# Designing a minibinder against a Bacillus globin

The target is a globin from Bacillus, possibly a single domain of it.

Target sequence: MNVTINITSSKEEQQKVAVPIEVYQAFERLKRSWSSLMPKEELNFLFLNIQLIGDFGDALTLKRFSRDNPTQYAAALAHGWKPQEDVQLAANVKNFLKQWLEDHGASDDPEAQREFANKVTLYMMGHFAKQK

Starting binder sequence: SEEEKEEEEEKYEKRLKNLKEIKEIVMSRMRSLMKENGVDDEESEREIEADFDSLIAEVEGKLERVRRR

Structure prediction before any mutation:
């Protein structure tokens, strides 16, 4: 009973493809914005044909990744994506920081700072837990 | 143009303040997490702190150039 459920969930997570954090974020942001505009089949078509999409922000990130890593990209579309846990900690934190600076760097919004700090903290928690 | 200078100066001043505050929060939390998990990753800690300091120095340089115009 519980064993069957746990085994199925573990296998599904193990099949997810680890991608660099900037690629993961691009996937998630595009999925969110495109899901509000179209059904899943059209969303899948756009991801499969990312090379035909214009060179804007997150789409450019995915275009570069798919060109440089076509098999990994295809696998991520088929099985899902997850942040690459074995990428250097500093590189990932730097990417989070650069994006935050672009979006909120001149802001007087303490909630934006708190949200960023919590996001980075959760990432570091996962990273260090695996190193134990 | 004076208004543009003042706006650009204020932008960099806010960015610098936010960056310094975020640096303190992130570095403090990282050190706590390493202690809690029994992990000693001094190299990553130094790299992250250096990345913050490099960005701070870049913003400070831009602010100085704006103030000198």

Every structure and binding outcome described here comes from computational prediction, and none has been measured.

## The face of helix 1

Problem: How does V26->F, in the binder's first helix, affect the starting design?

Solution: Predicted binding is far weaker. V26 only grazes target F116, V120 and M124, and with phenylalanine the binder cannot be placed reliably. The surroundings are hydrophobic, but they may lack room for a ring.

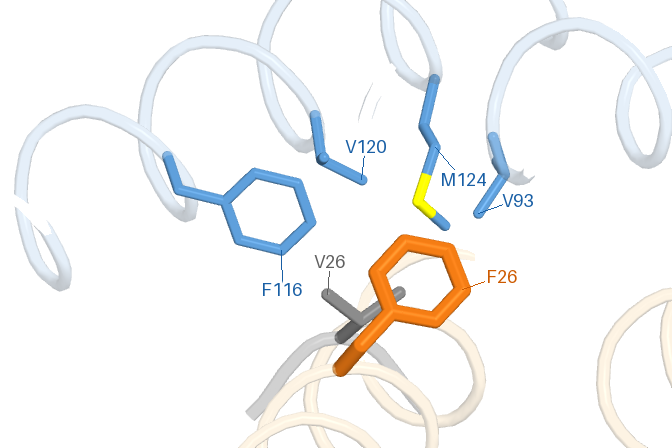
V26->F, with the old side chain in gray, the new one in orange, and target V93, F116, V120 and M124 in blue. Throughout, dashed lines are the polar contacts of just the one model drawn; the text counts only contacts that most of the models share.

Problem: What follows from L33->K, farther along the same helix?

Solution: The modelled interface deteriorates sharply. L33 rests against target M124, M125 and F128, whereas the lysine candidate has no dependable bound structure. Burying a charge against these nonpolar side chains is probably costly.

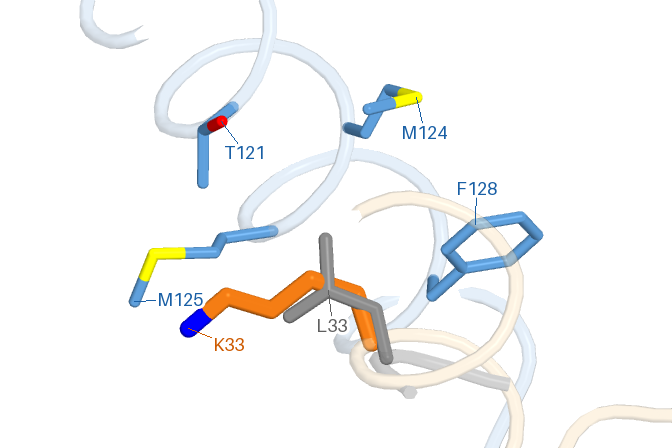
L33->K laid onto the earlier design's pose, beside target T121, M124, M125 and F128.

Problem: How does L33->R fare at the same position?

Solution: It is predicted to be very damaging, and no clear binding arrangement emerges. Arginine can stack on aromatic rings, but its charged tip seems no better suited than lysine's to the patch around target F128.

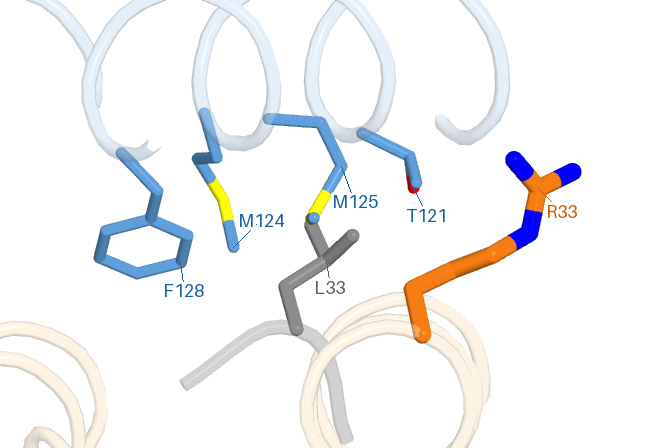
L33->R near target T121, M124, M125 and F128.

Problem: What does R15->F do, earlier in helix 1?

Solution: Predicted binding falls steeply. R15 lies against target L101 and G105, where a helix gives way to a loop, and the candidate's position on the target is uncertain. A flexible side chain may follow this edge more easily than a rigid ring.

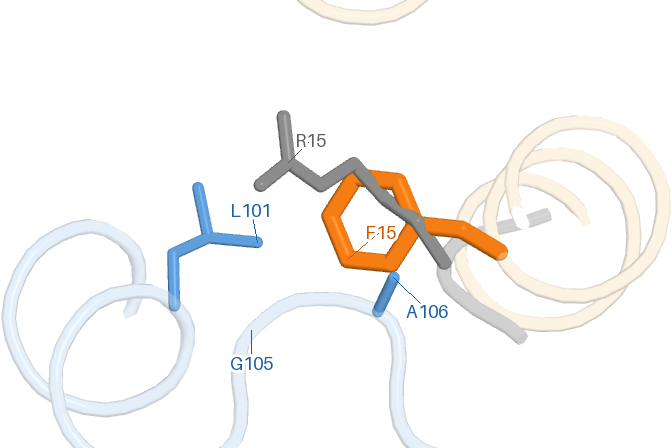
R15->F with target L101, G105 and A106.

Problem: What is the effect of K14->M, one residue before that?

Solution: The modelled interface improves, and this candidate becomes the baseline. K14 touches target A106 and D108, forming a salt bridge with the latter. Methionine gives up that charge pair but lies along A106, S107 and D108, while binder N18 loses its hydrogen bond to target Q113. A close fit to this loop may matter more than the salt bridge.

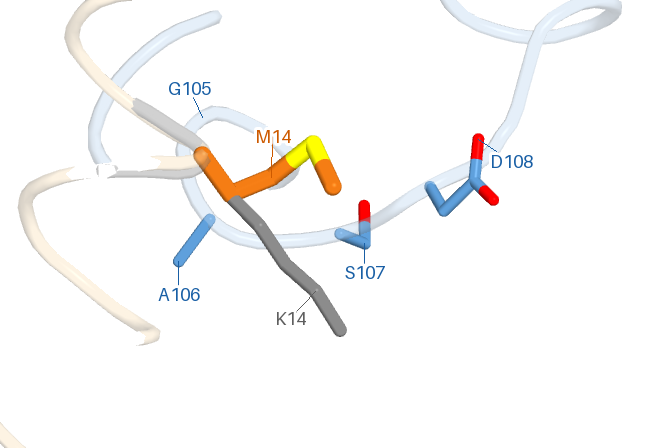
K14->M, with the old binder laid onto the new pose, beside target G105, A106, S107 and D108.

Problem: With M14 in place, how does R29->K in helix 1 compare?

Solution: Predicted binding is much weaker, although the charge is preserved. In this baseline R29 leans on target T121, and in the starting model it also hydrogen-bonds to N118, T121 and the backbone of A117. The lysine candidate has no trustworthy placement, suggesting that arginine's reach and broad hydrogen-bonding group matter.

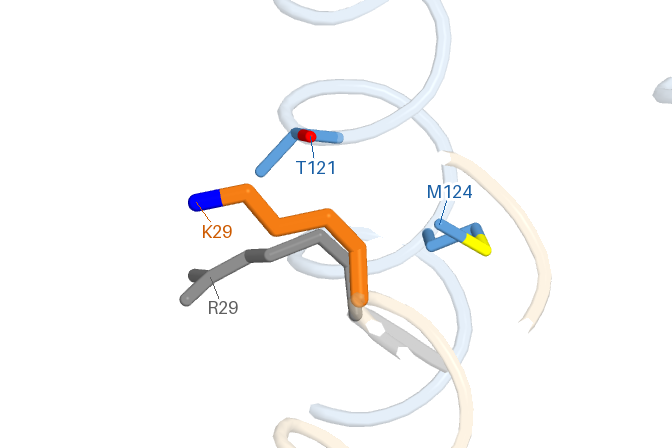
R29->K next to target T121 and M124.

Problem: What happens when L33->R is made in the baseline carrying M14?

Solution: Again the modelled interface deteriorates badly. Leucine still covers target M124, M125 and F128, and arginine again leaves the complex unresolved. The change at position 14 apparently does not relieve the need for a nonpolar residue here.

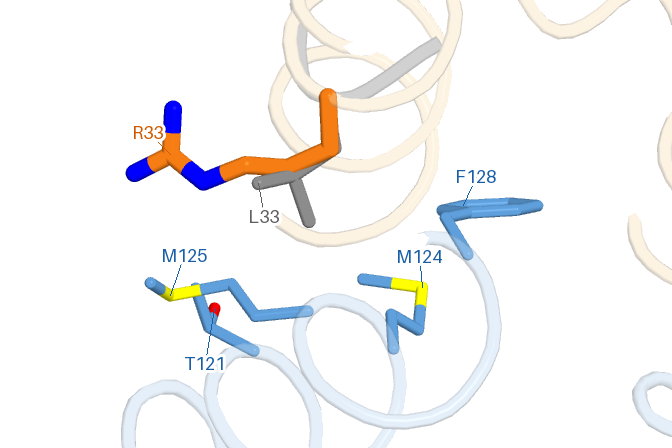
L33->R among target T121, M124, M125 and F128.

Problem: How does the baseline respond to L19->Y in helix 1?

Solution: The change is predicted to be highly damaging. L19 nestles against target L97 and L101, a turn apart on one helix. No reliable complex is found with tyrosine, whose longer, flat side chain may fit poorly against these leucines.

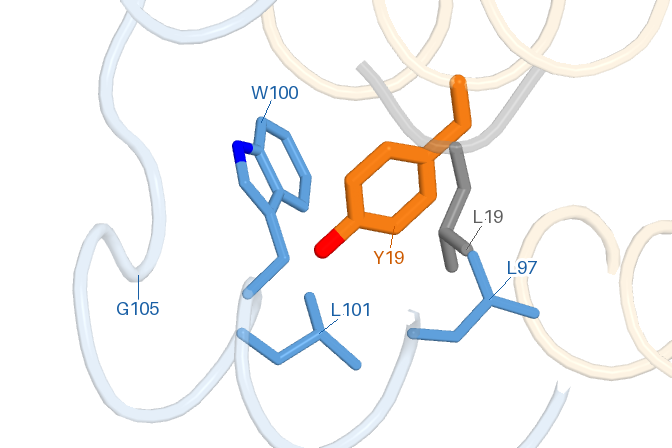
L19->Y facing target L97, W100, L101 and G105.

Problem: What comes of pairing N18->Y with L19->T, its neighbor in helix 1?

Solution: The pair greatly weakens predicted binding and leaves the binder's placement in doubt. N18 touches target W100 and hydrogen-bonds to the backbone of G105 and S107, which tyrosine is unlikely to reproduce. Threonine offers target L97 and L101 less nonpolar surface than leucine. Either change, or both, could be responsible.

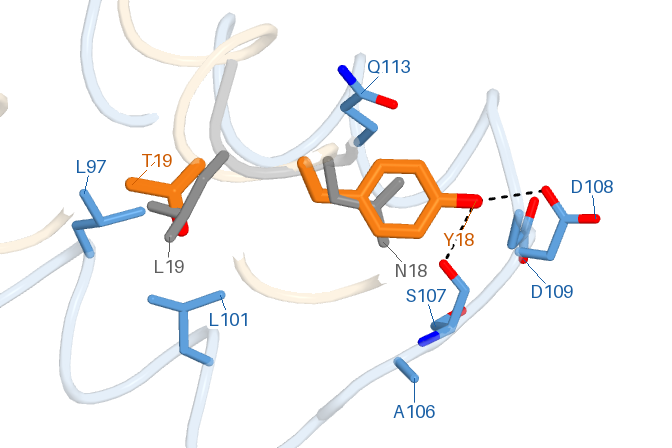
N18->Y and L19->T, with target L97, L101, Q113 and the stretch from A106 to D109.

## Across both helices

Problem: What does V59->N, in the binder's second helix, bring?

Solution: It is predicted to be advantageous and joins M14 in the baseline. V59 has no consistent contact with the target, while asparagine just brushes target L101. Elsewhere, binder R15 gains contact with target A106. These small differences do not clearly explain the gain.

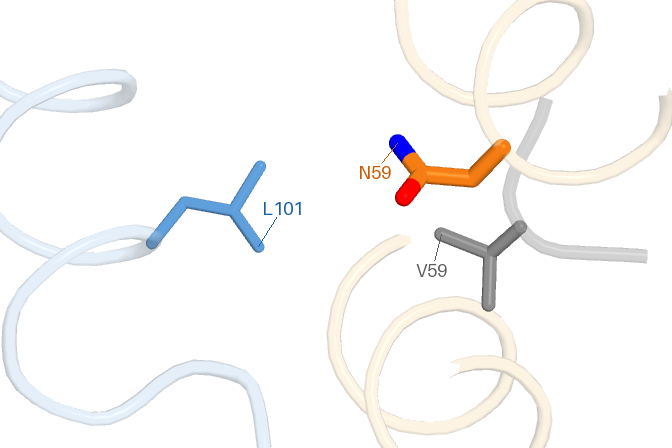
V59->N beside target L101.

Problem: How do E43->A and F52->L, both in helix 2, fare together?

Solution: Predicted binding is weaker. E43 forms salt bridges with target K16 and K82, and alanine makes no lasting contact. Leucine at 52 still meets target L97, as phenylalanine does. Binder R29 also loses the hydrogen bonds it makes in this baseline to target A117, N118 and T121. The missing polar contacts are a plausible cause, but neither change is tested alone.

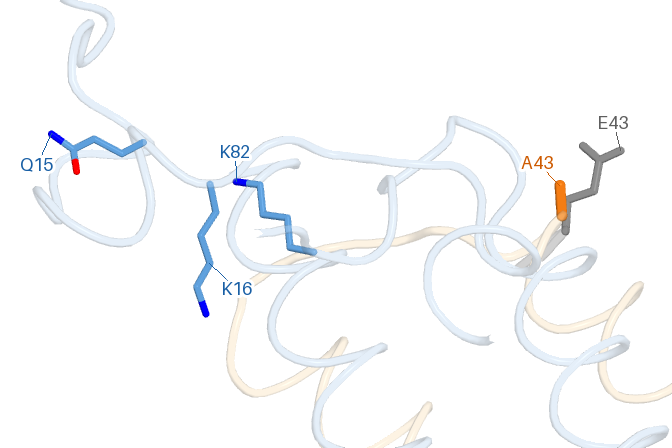
E43->A with target Q15, K16 and K82.

Problem: In helix 1, what results from R15->N together with E21->T?

Solution: The modelled interface deteriorates. N15 keeps the contact with target L101 and the backbone hydrogen bond to G105, and it hydrogen-bonds to the backbone of A106. E21 hydrogen-bonds to target Q113, which the shorter threonine scarcely reaches. Binder N18 regains its bond to Q113, and a like-charge encounter between binder D41 and target D86 disappears, evidently without compensating. The blame cannot be assigned to either change.

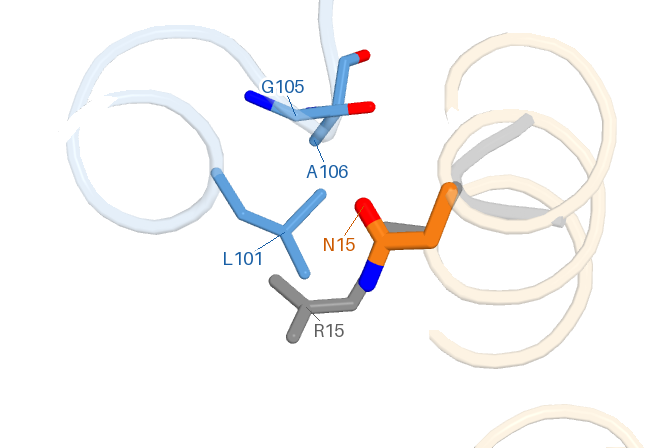
R15->N near target L101, G105 and A106.

Problem: What does V26->F do now that the baseline carries M14 and N59?

Solution: Predicted binding is once more far weaker. This time a bound structure is available, in which phenylalanine touches target V93, V120 and M124, whereas valine rests on V120 alone. The added contacts do not explain the loss, though the ring may crowd the interface.

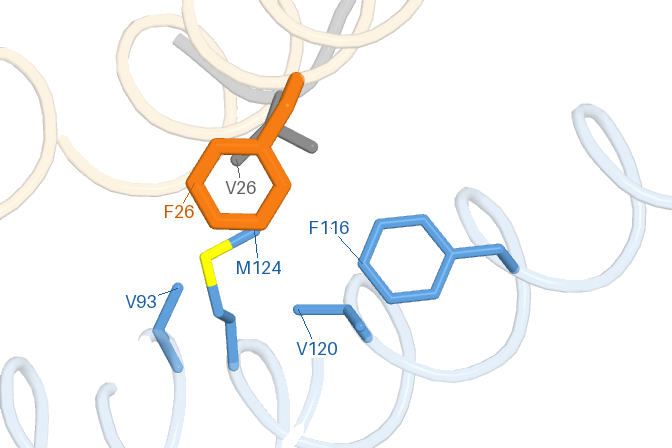
V26->F among target V93, F116, V120 and M124.

Problem: How does S44->H, near the start of helix 2, compare with the baseline?

Solution: It is predicted to be damaging. Serine lightly touches target D86 and L89, and histidine settles against L89. That contact alone does not account for the result, but a polar ring may be an awkward partner for the leucine.

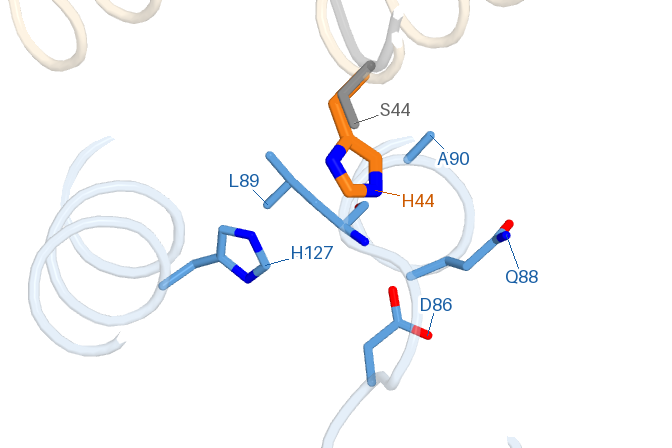
S44->H with target D86, Q88, L89, A90 and H127.

Problem: What is the outcome of combining L19->A and M34->L in helix 1?

Solution: The modelled interface deteriorates severely. A19 keeps contact with target L101 but loses L97, which binder I22 now touches, and L34 still meets target F128. Binder R15 loses its packing against target L101 and A106, as does binder N37 against F128. Alanine may leave a hollow, although the effects of the two changes cannot be separated.

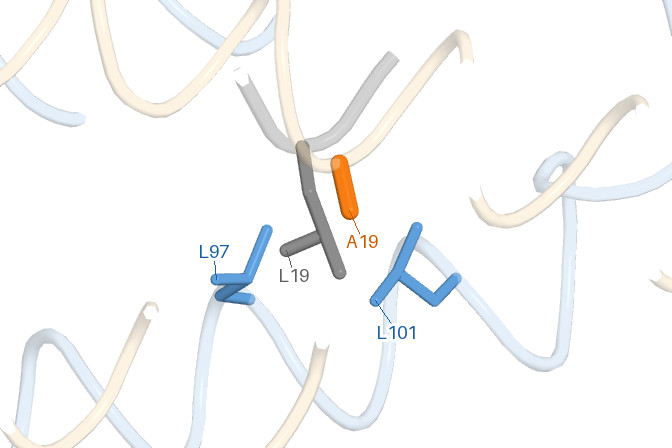
L19->A opposite target L97 and L101.

Problem: What about L19->F on its own?

Solution: Expected binding is far weaker, and no credible arrangement replaces leucine's fit against target L97 and L101. Since phenylalanine fares like tyrosine, the likely difficulty is the ring's size and shape rather than tyrosine's hydroxyl group.

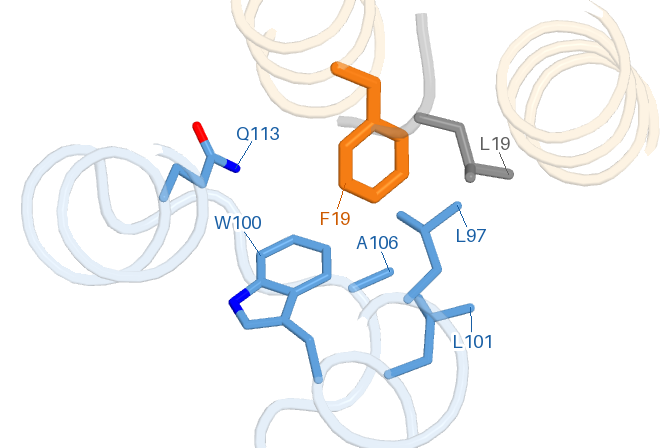
L19->F with target L97, W100, L101, A106 and Q113.

## The connecting loop and the start of helix 2

Problem: What happens with D41->S in the binder's loop and S44->L in helix 2?

Solution: Predicted binding is stronger, and both changes enter the baseline. D41 holds a negative charge close to target D86, and serine replaces this likely repulsion with a hydrogen bond. L44 reaches target D86, L89, A90 and F128, a mostly nonpolar surface that S44 only skims at D86 and L89. Binder L55 gains contact with target K98, while binder R15 and I48 lose their packing against target L101 and V93, respectively. Both changes make chemical sense, but neither can be credited alone.

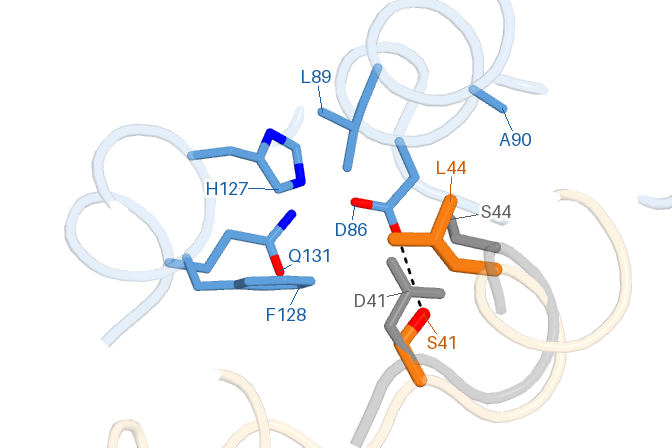
S44->L and D41->S beside target D86, L89, A90, H127, F128 and Q131.

## The whole interface

The best design carries K14->M, D41->S, S44->L and V59->N. Its interface is modelled with confidence, and its predicted binding is far stronger than that of the starting design.

Final binder sequence: SEEEKEEEEEKYEMRLKNLKEIKEIVMSRMRSLMKENGVDSEELEREIEADFDSLIAENEGKLERVRRR

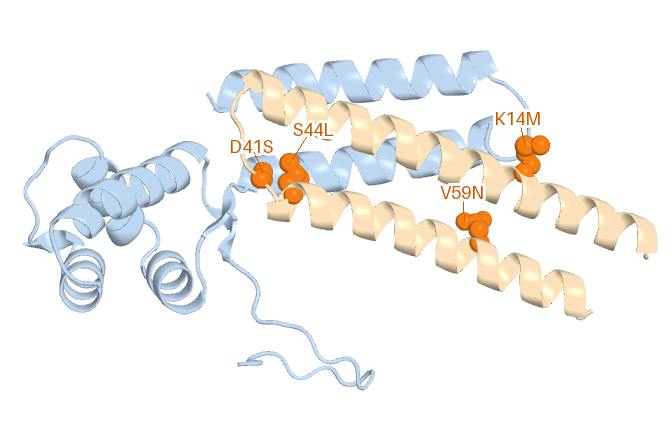
The final complex, with the target in pale blue, the binder in pale orange, and side chains that differ from the start as orange spheres.

The predictions favor a hydrophobic core of carefully sized side chains along binder helix 1: leucine at 19 against target L97 and L101, valine at 26 against V120, and leucine at 33 against M124, M125 and F128. Binder I22 and M30, never varied here, extend this core to target W100, F116 and F128.

Around the core, the favored design has polar residues that reach specific partners. Binder N18 bonds to the target loop's backbone, E21 to target Q113, R29 to target A117, N118 and T121, and E43 to target K16 and K82. Of these, only R29 is tested alone. Beside the target loop, the predictions prefer flexible methionine at binder position 14 and arginine at 15. Near target D86, they favor a neutral hydrogen-bond donor at 41 together with leucine at 44. Asparagine at 59 is favored for reasons that remain unclear.

In the binder, the predictions argue against aromatic rings at 15, 19 and 26, positive charge at 33, lysine at 29 and histidine at 44. On this target, a side chain's fit appears to matter more than how many residues it touches.